Interviewer: The target is a thioesterase family protein: MQAKKVSESEVVMTHRPLPQDANPAGYVHGGVILKHIDLAGAVAAMRHCRTPVVTASIDRMDFRAPVNVGELMLLKASVNLTGGTSLEVGVRVEAENLLTGEVRHAASAYLTFVAMGPDRKPVAVPPLLCETPTHERRCVEARRRRELRREERRAERDAQAAQHCTCDDEPVV

The starting minibinder is: GILMRARIAVPSPDGKGFDEYLVLVRPIRNPNDGSRLLRMEIRRIYPDGSPSDEPLAVIEKPFESRDDFYELFSFFS

Predicted structure:
Amino acid sequence: MQAKKVSESEVVMTHRPLPQDANPAGYVHGGVILKHIDLAGAVAAMRHCRTPVVTASIDRMDFRAPVNVGELMLLKASVNLTGGTSLEVGVRVEAENLLTGEVRHAASAYLTFVAMGPDRKPVAVPPLLCETPTHERRCVEARRRRELRREERRAERDAQAAQHCTCDDEPVV
Amino acid sequence: GILMRARIAVPSPDGKGFDEYLVLVRPIRNPNDGSRLLRMEIRRIYPDGSPSDEPLAVIEKPFESRDDFYELFSFFS
């Protein structure tokens, strides 16, 4: 399977929130921002995989500032890391003041997607080719996030095993 | 597992900084009828970076579509 460059997955999407997308103070609802993060992440993942994808998890969402009605949301996404059938996509959300041109960081998230093949089963993803120091840094950071997720799953399994040993391991005669 | 883990910075009511929250969302099953629910736990993050021991809030919502997930997070705006 041919490796694909990070740049082949890059996407910039824009969305101009409407008044119905916001609370009475004019702040865009977090669910609207999250929906667009998920959509942009899926586009980047599909560009890499050329398969349908499903969102497995959204990690480390960092909601730093409100987005206001009247601003432009810019959603920038690309693949950070690939596994066997899964990949991590980073999404950065910026808010642009359309009158001044000023741009600020509004949110970021890291999403894990699974590539889906025929019969809705996971399929192998192409390996990732990092071209720049920035791509390499994102890959290193994504590996740390993946290890933390793996540790959390191990801890959950260990807690379940301990509960079974104390509660459910006695034989039924 | 965890469907979403988010850190949210909200301007403090007094205007002197930000209050930070950890939000965890998990799909779960209703033990009575097996239907799917989303469970959202909200915890304060203290200045030393540690989360509160107890959730400030727990919100459960039926999980019938992906829109239910987005709507749950619309609690934050």

Designer: All structures and outcomes here are computed predictions, not measurements.

Interviewer: The first mutant is Met4Leu+Ser74Asn. Binder Met4 rests against target Leu34, Ile58 and Met61, while Ser74 touches target His29 and hydrogen-bonds to the Gly31 backbone. Would you expect a looser hold?

Designer: No, the predicted hold tightens, and this becomes the parent sequence. Both new residues keep the old partners, so their contacts don't explain the gain.

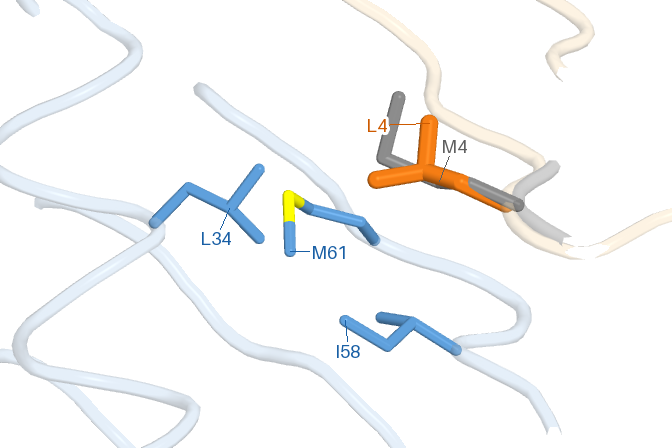
Met4Leu beside target Leu34, Ile58 and Met61, with the old side chain gray, the new one orange and target residues blue. Only one of the repeated predictions is pictured each time, with dashes for its possible hydrogen bonds; the description keeps to bonds found in a majority of the models.

Interviewer: Binder Ile2 grazes target Ser57 and Glu152, and Ile8, on the first strand, meets target Phe63. If I introduce Ile2Leu+Ile8Val, does binding go down?

Designer: No, predicted binding goes up, and both substitutions are kept. Leu2 brushes only Ser57, and Val8 still meets Phe63. A smaller hydrophobic side chain apparently suffices there, though either change could be responsible.

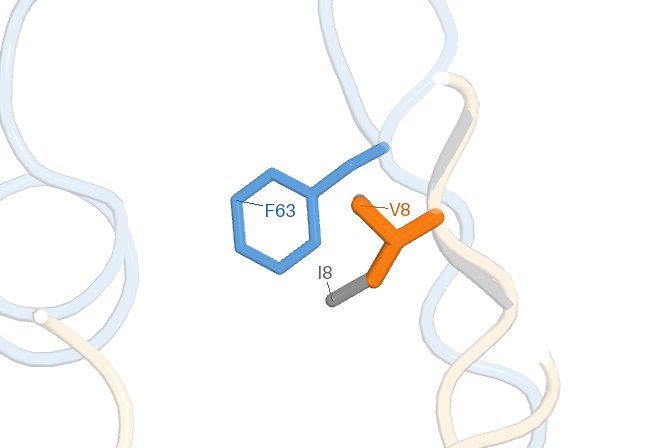
Ile8Val beside target Phe63.

Interviewer: Binder Pro27 has no lasting target contact, while Phe73, in the C-terminal loop, lies against target Gly30, Leu34 and Phe63. Does Pro27Arg+Phe73Trp favour binding or disfavour it?

Designer: It strongly disfavours it in the prediction. Arg27 finds no steady partner. Trp73 adds target Gly31 and Met61, but binder Phe76 loses its backbone hydrogen bond to Gly30. The larger ring may displace the loop, or losing proline may alter the second strand.

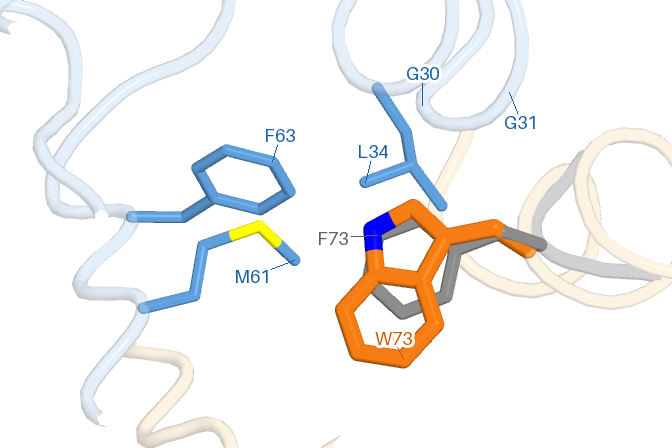
Phe73Trp among target Gly30, Gly31, Leu34, Met61 and Phe63.

Interviewer: Binder Leu4 now touches target Ile58 and Met61, and Phe69, on the binder's helix, touches target Leu34 and Ile58. How should Leu4Met+Phe69Leu compare with the parent sequence?

Designer: Binding is expected to improve, so both carry forward. Met4 reaches Leu34 as well, Leu69 keeps only Leu34, and binder Arg66 gains hydrogen bonds to target Thr55. Position 4 has now changed in both directions in improved mutants, so the gains may owe more to the accompanying substitutions.

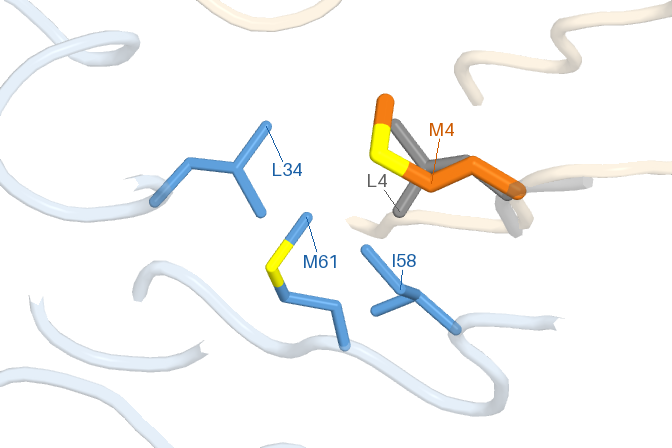
Leu4Met beside target Leu34, Ile58 and Met61.

Interviewer: Binder Phe18, on the second strand, leans on target Pro66, and Phe76 shares a backbone hydrogen bond with target Gly30. Up, down or flat for Phe18Leu+Phe76Tyr?

Designer: Up, by prediction, making this the parent sequence. Leu18 only skims target Arg64. Tyr76 settles against target Ile33 and Pro66, its backbone hydrogen-bonding to Asn23, while binder Phe75 takes over the bond to Gly30. The loop seems to reseat with the ring on a nonpolar patch, which may explain the gain.

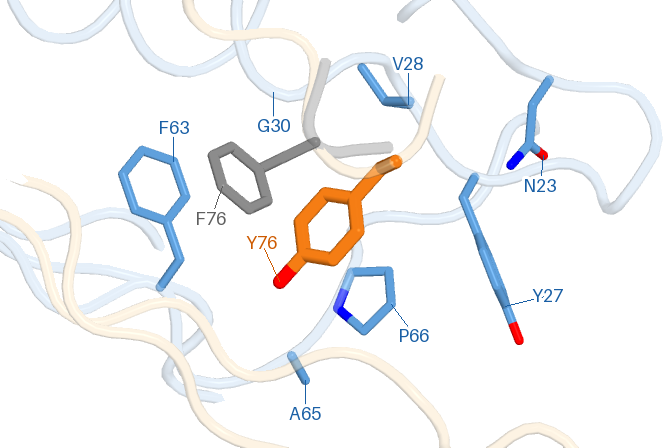
Phe76Tyr with target residues including Asn23, Tyr27, Gly30 and Pro66.

Interviewer: Binder Leu69 touches target Leu34. Its neighbour Tyr70 lies along the target helix at Gly31, Leu34, Lys35 and Asp38, hydrogen-bonding to that aspartate. Would Leu69Tyr+Tyr70Asn loosen the hold?

Designer: Yes, the predicted hold is far looser. No reliable placement emerges, so the new contacts are unknown. Asparagine is probably too small to cover the helix as tyrosine does, though Tyr69 could also interfere.

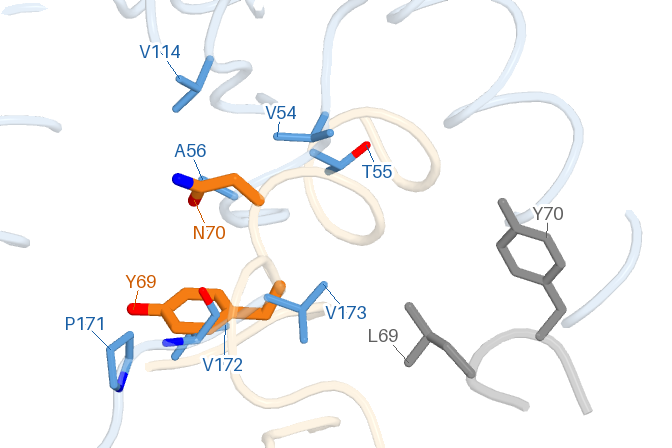
Leu69Tyr+Tyr70Asn laid onto the earlier design's pose, with target residues including Val54, Thr55 and Ala56.

Interviewer: Binder Met4 spans target Leu34, Ile58 and Met61, and Ala6 also touches Met61. If I introduce Met4Ile+Ala6Ser, does binding go down?

Designer: Yes, modelled binding drops. Ile4 reaches only Ile58, while Ser6 keeps Met61 and hydrogen-bonds to its backbone. That bond may not repay the hydrophobic contact lost with the shorter, branched isoleucine.

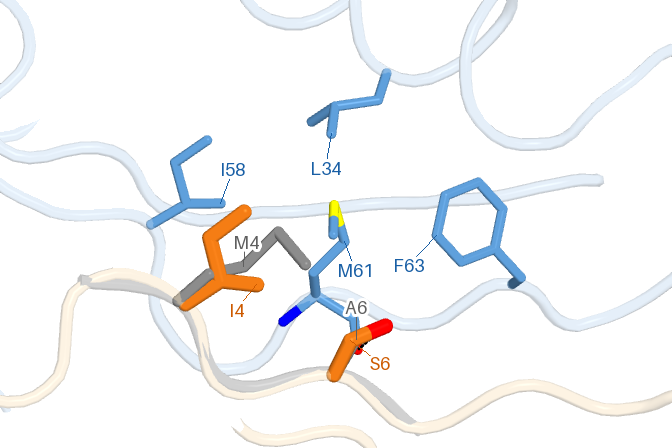
Met4Ile+Ala6Ser beside target Leu34, Ile58, Met61 and Phe63.

Interviewer: Binder Val8 meets target Phe63, and Tyr76 engages target Asn23, Ile33 and Pro66. Does Val8Ile+Tyr76Phe favour binding or disfavour it?

Designer: It is predicted to disfavour it. Ile8 still meets Phe63, but Phe76 gives up tyrosine's partners and returns to the backbone bond with target Gly30. The hydroxyl may influence how the loop sits, although this double reversal cannot separate the positions.

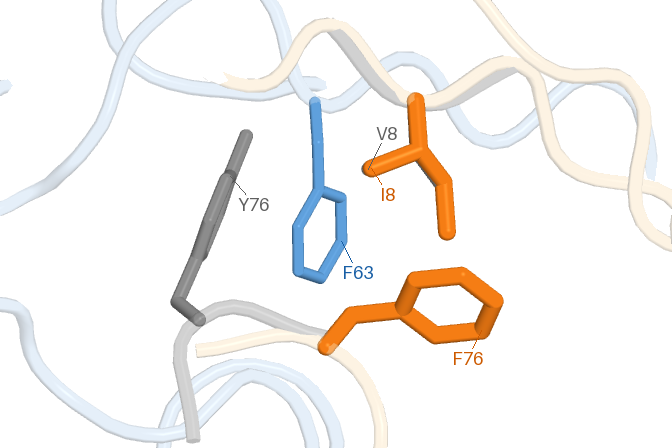
Val8Ile+Tyr76Phe with target Phe63, the old binder laid onto the new pose.

Interviewer: At the binder's ends, Leu2 brushes target Ser57, and Ser77 grazes target Asn23 and His29. What do you expect of Leu2Ser+Ser77Thr relative to the parent sequence?

Designer: I expect greatly impaired binding. Ser2 skims target Ser57 and Glu156, while Thr77 touches His29 and hydrogen-bonds with Asn23 and Gly30. However, binder Phe73 and Phe75 lose their backbone bonds to target Gly31 and Gly30. The tip may gain its contacts at the loop's expense.

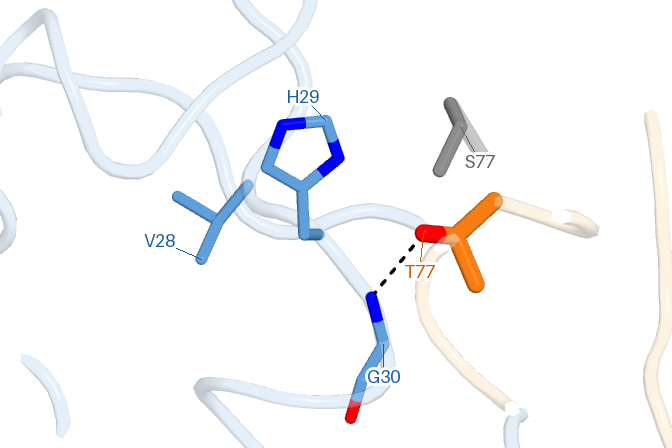
Ser77Thr beside target Val28, His29 and Gly30, the old binder laid onto the new pose.

Interviewer: Binder Met4 and Tyr70 share target Leu34, with Met4 also on Ile58 and Met61, and Tyr70 on Gly31, Lys35 and Asp38. Up, down or flat for Met4Phe+Tyr70Glu?

Designer: Far down in the prediction, with no trustworthy pose to inspect. Glutamate would put negative charge near Asp38, and a rigid phenylalanine may not fit where methionine bends. Either could contribute.

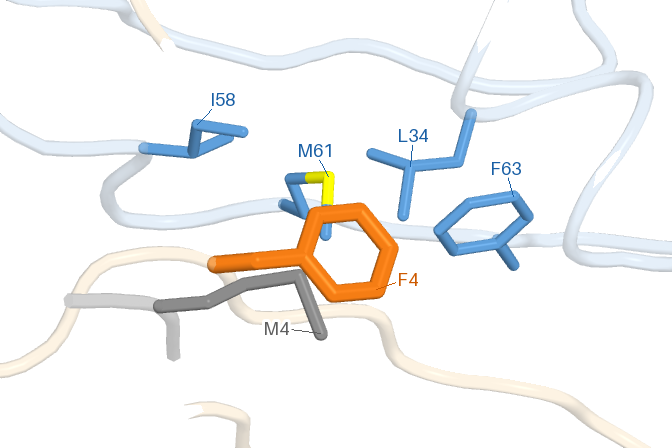
Met4Phe laid onto the earlier design's pose, beside target Leu34, Ile58, Met61 and Phe63.

Interviewer: Binder Arg7 pairs its backbone with target Met61 and Phe63, along the strand from Met4's contacts with Leu34, Ile58 and Met61. Would Met4Ile+Arg7Met loosen the hold?

Designer: Yes, the computed hold loosens greatly. Met7 preserves the pairing, but Ile4 again touches only Ile58, and binder Leu69 again loses Leu34. That repetition casts suspicion on isoleucine, while removing a positive charge near target Asp62 may add to the cost.

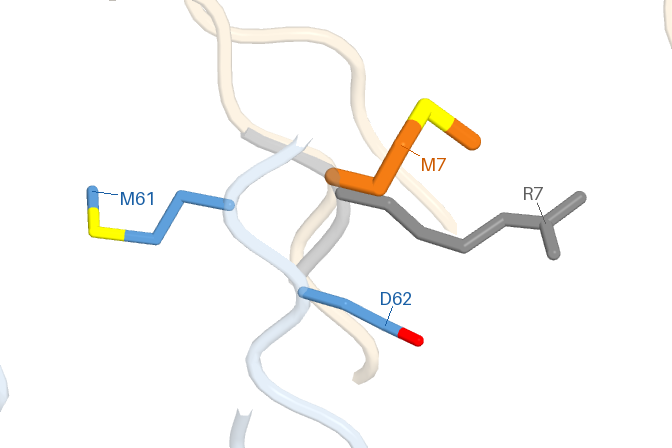
Arg7Met beside target Met61 and Asp62.

Interviewer: Binder Arg5 makes backbone bonds with target Ile58, Arg60 and Met61, close to Arg60's like charge. Binder Phe73 contacts target Gly30, Gly31, Leu34 and Phe63. With Arg5Gly+Phe73Leu, does binding go down?

Designer: Yes, predicted binding falls steeply, despite removing that possible repulsion. Gly5 keeps the backbone bonds, but Leu73 loses Phe63 and the hydrogen bond to Gly31. Glycine may make the strand too flexible, and leucine may underfill the ring's space.

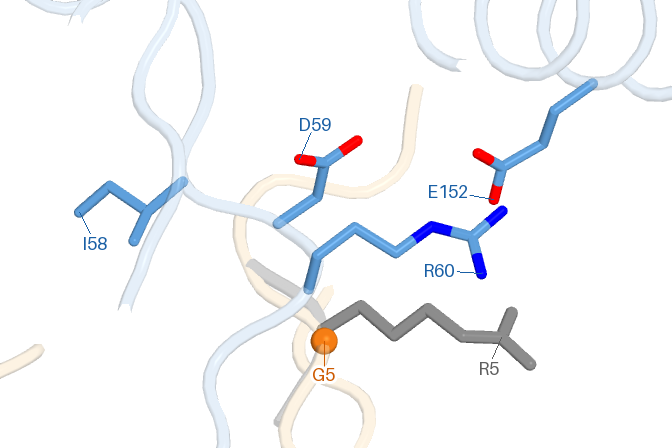
Arg5Gly beside target Ile58, Asp59, Arg60 and Glu152.

Interviewer: Binder Ala6 sits against target Met61, and Tyr76 contacts target Asn23, Ile33 and Pro66. Does Ala6Trp+Tyr76Gln favour binding or disfavour it?

Designer: It heavily disfavours it, as modelled. Gln76 has no stable partner. Trp6 touches Met61 and Phe63, but binder Arg7 loses its backbone bonds to both. Tryptophan's bulk may pry the strands apart, while glutamine cannot replace the aromatic packing.

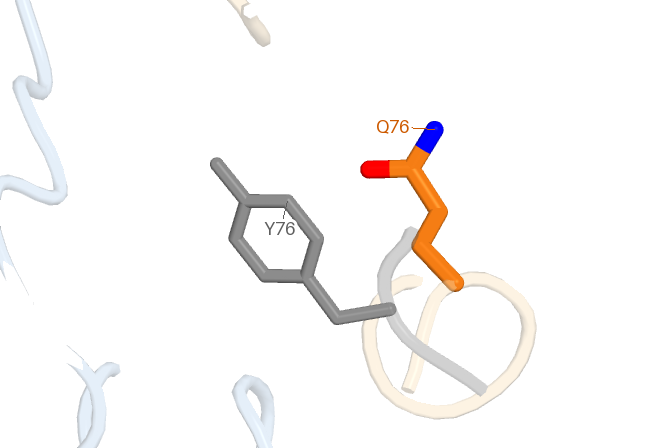
Tyr76Gln, the old binder laid onto the new pose, with no target residue near enough to draw.

Interviewer: Binder Leu18 skims target Arg64, and Arg36, on the third strand, makes no persistent contact. How should Leu18Phe+Arg36Pro compare with the parent sequence?

Designer: Predicted binding is comparable, so the parent sequence stays. Phe18 rests on target Ala65, and Pro36 remains unengaged. Both positions seem peripheral, which hints that Tyr76 matters more than Leu18 in their shared gain.

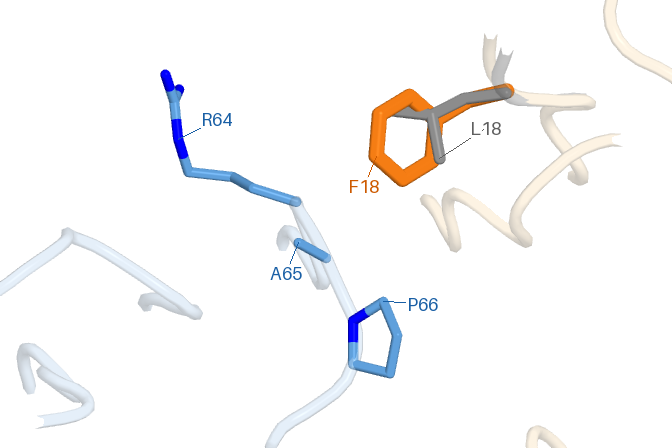
Leu18Phe beside target Arg64, Ala65 and Pro66.

Interviewer: Binder Ala9 pairs its backbone with target Phe63 and touches Arg64, while Tyr76 meets target Asn23, Ile33 and Pro66. Up, down or flat for Ala9Ile+Tyr76His?

Designer: Sharply down, by prediction. Ile9 keeps the backbone bond but loses Arg64, and His76 makes no lasting contact. Histidine's smaller, more polar ring probably suits that patch poorly, though Ile9 may share the blame.

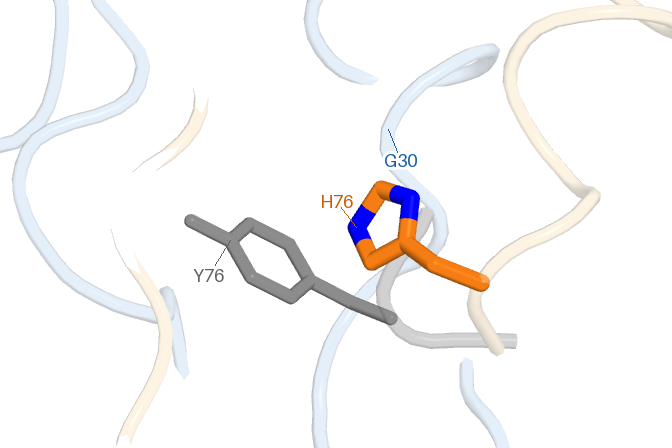
Tyr76His near target Gly30, the old binder laid onto the new pose.

Interviewer: Neither Pro27 nor Arg36 of the binder steadily touches the target. Would Pro27Leu+Arg36Pro loosen the hold?

Designer: No, the predicted hold is about the same, and neither is kept. Leu27 picks up target Pro171, while binder Leu69 loses target Leu34. Proline seems dispensable at 27, so the earlier Pro27Arg+Phe73Trp loss more likely reflects the incoming arginine or tryptophan.

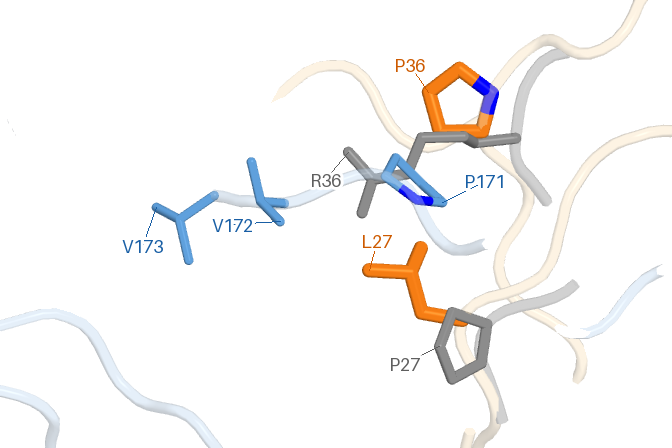
Pro27Leu+Arg36Pro with target Pro171, Val172 and Val173.

Interviewer: Which design comes out best overall?

Designer: The one carrying Ile2Leu+Ile8Val+Phe18Leu+Phe69Leu+Ser74Asn+Phe76Tyr, with Met4 restored. It is predicted to bind far better than the start, with a confidently modelled interface: GLLMRARVAVPSPDGKGLDEYLVLVRPIRNPNDGSRLLRMEIRRIYPDGSPSDEPLAVIEKPFESRDDLYELFNFYS

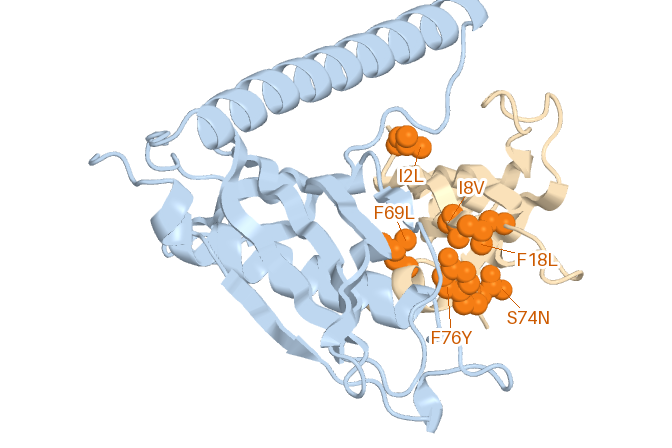
The whole final complex, target pale blue and binder pale orange, with side chains that differ from the start as orange spheres.

Interviewer: What does this target want from a binder?

Designer: The predictions favour a strand, binder residues 3 to 9, whose backbone pairs with target Ile58 through Phe63. It does best with a flexible hydrophobic methionine or leucine at 4, small alanines at 6 and 9, a compact valine at 8, and arginine retained at 5 and 7.

On the binder's helix, they favour Leu69 against target Leu34, with positive Arg66 and hydrogen-bonding Tyr70 facing target Asp38. The following loop needs well-sized aromatics: Phe73 against target Leu34 and Phe63, and Tyr76 against target Ile33 and Pro66, with its backbone bonded to target Gly30 and Gly31.

Since the substitutions come in pairs, each individual preference is an inference. Still, the predictions argue against isoleucine or phenylalanine at 4, glycine at 5, bulk at 6 or 9, resizing Phe73, replacing Tyr70 or Tyr76, and gaining terminal contacts at the cost of the loop's backbone bonds.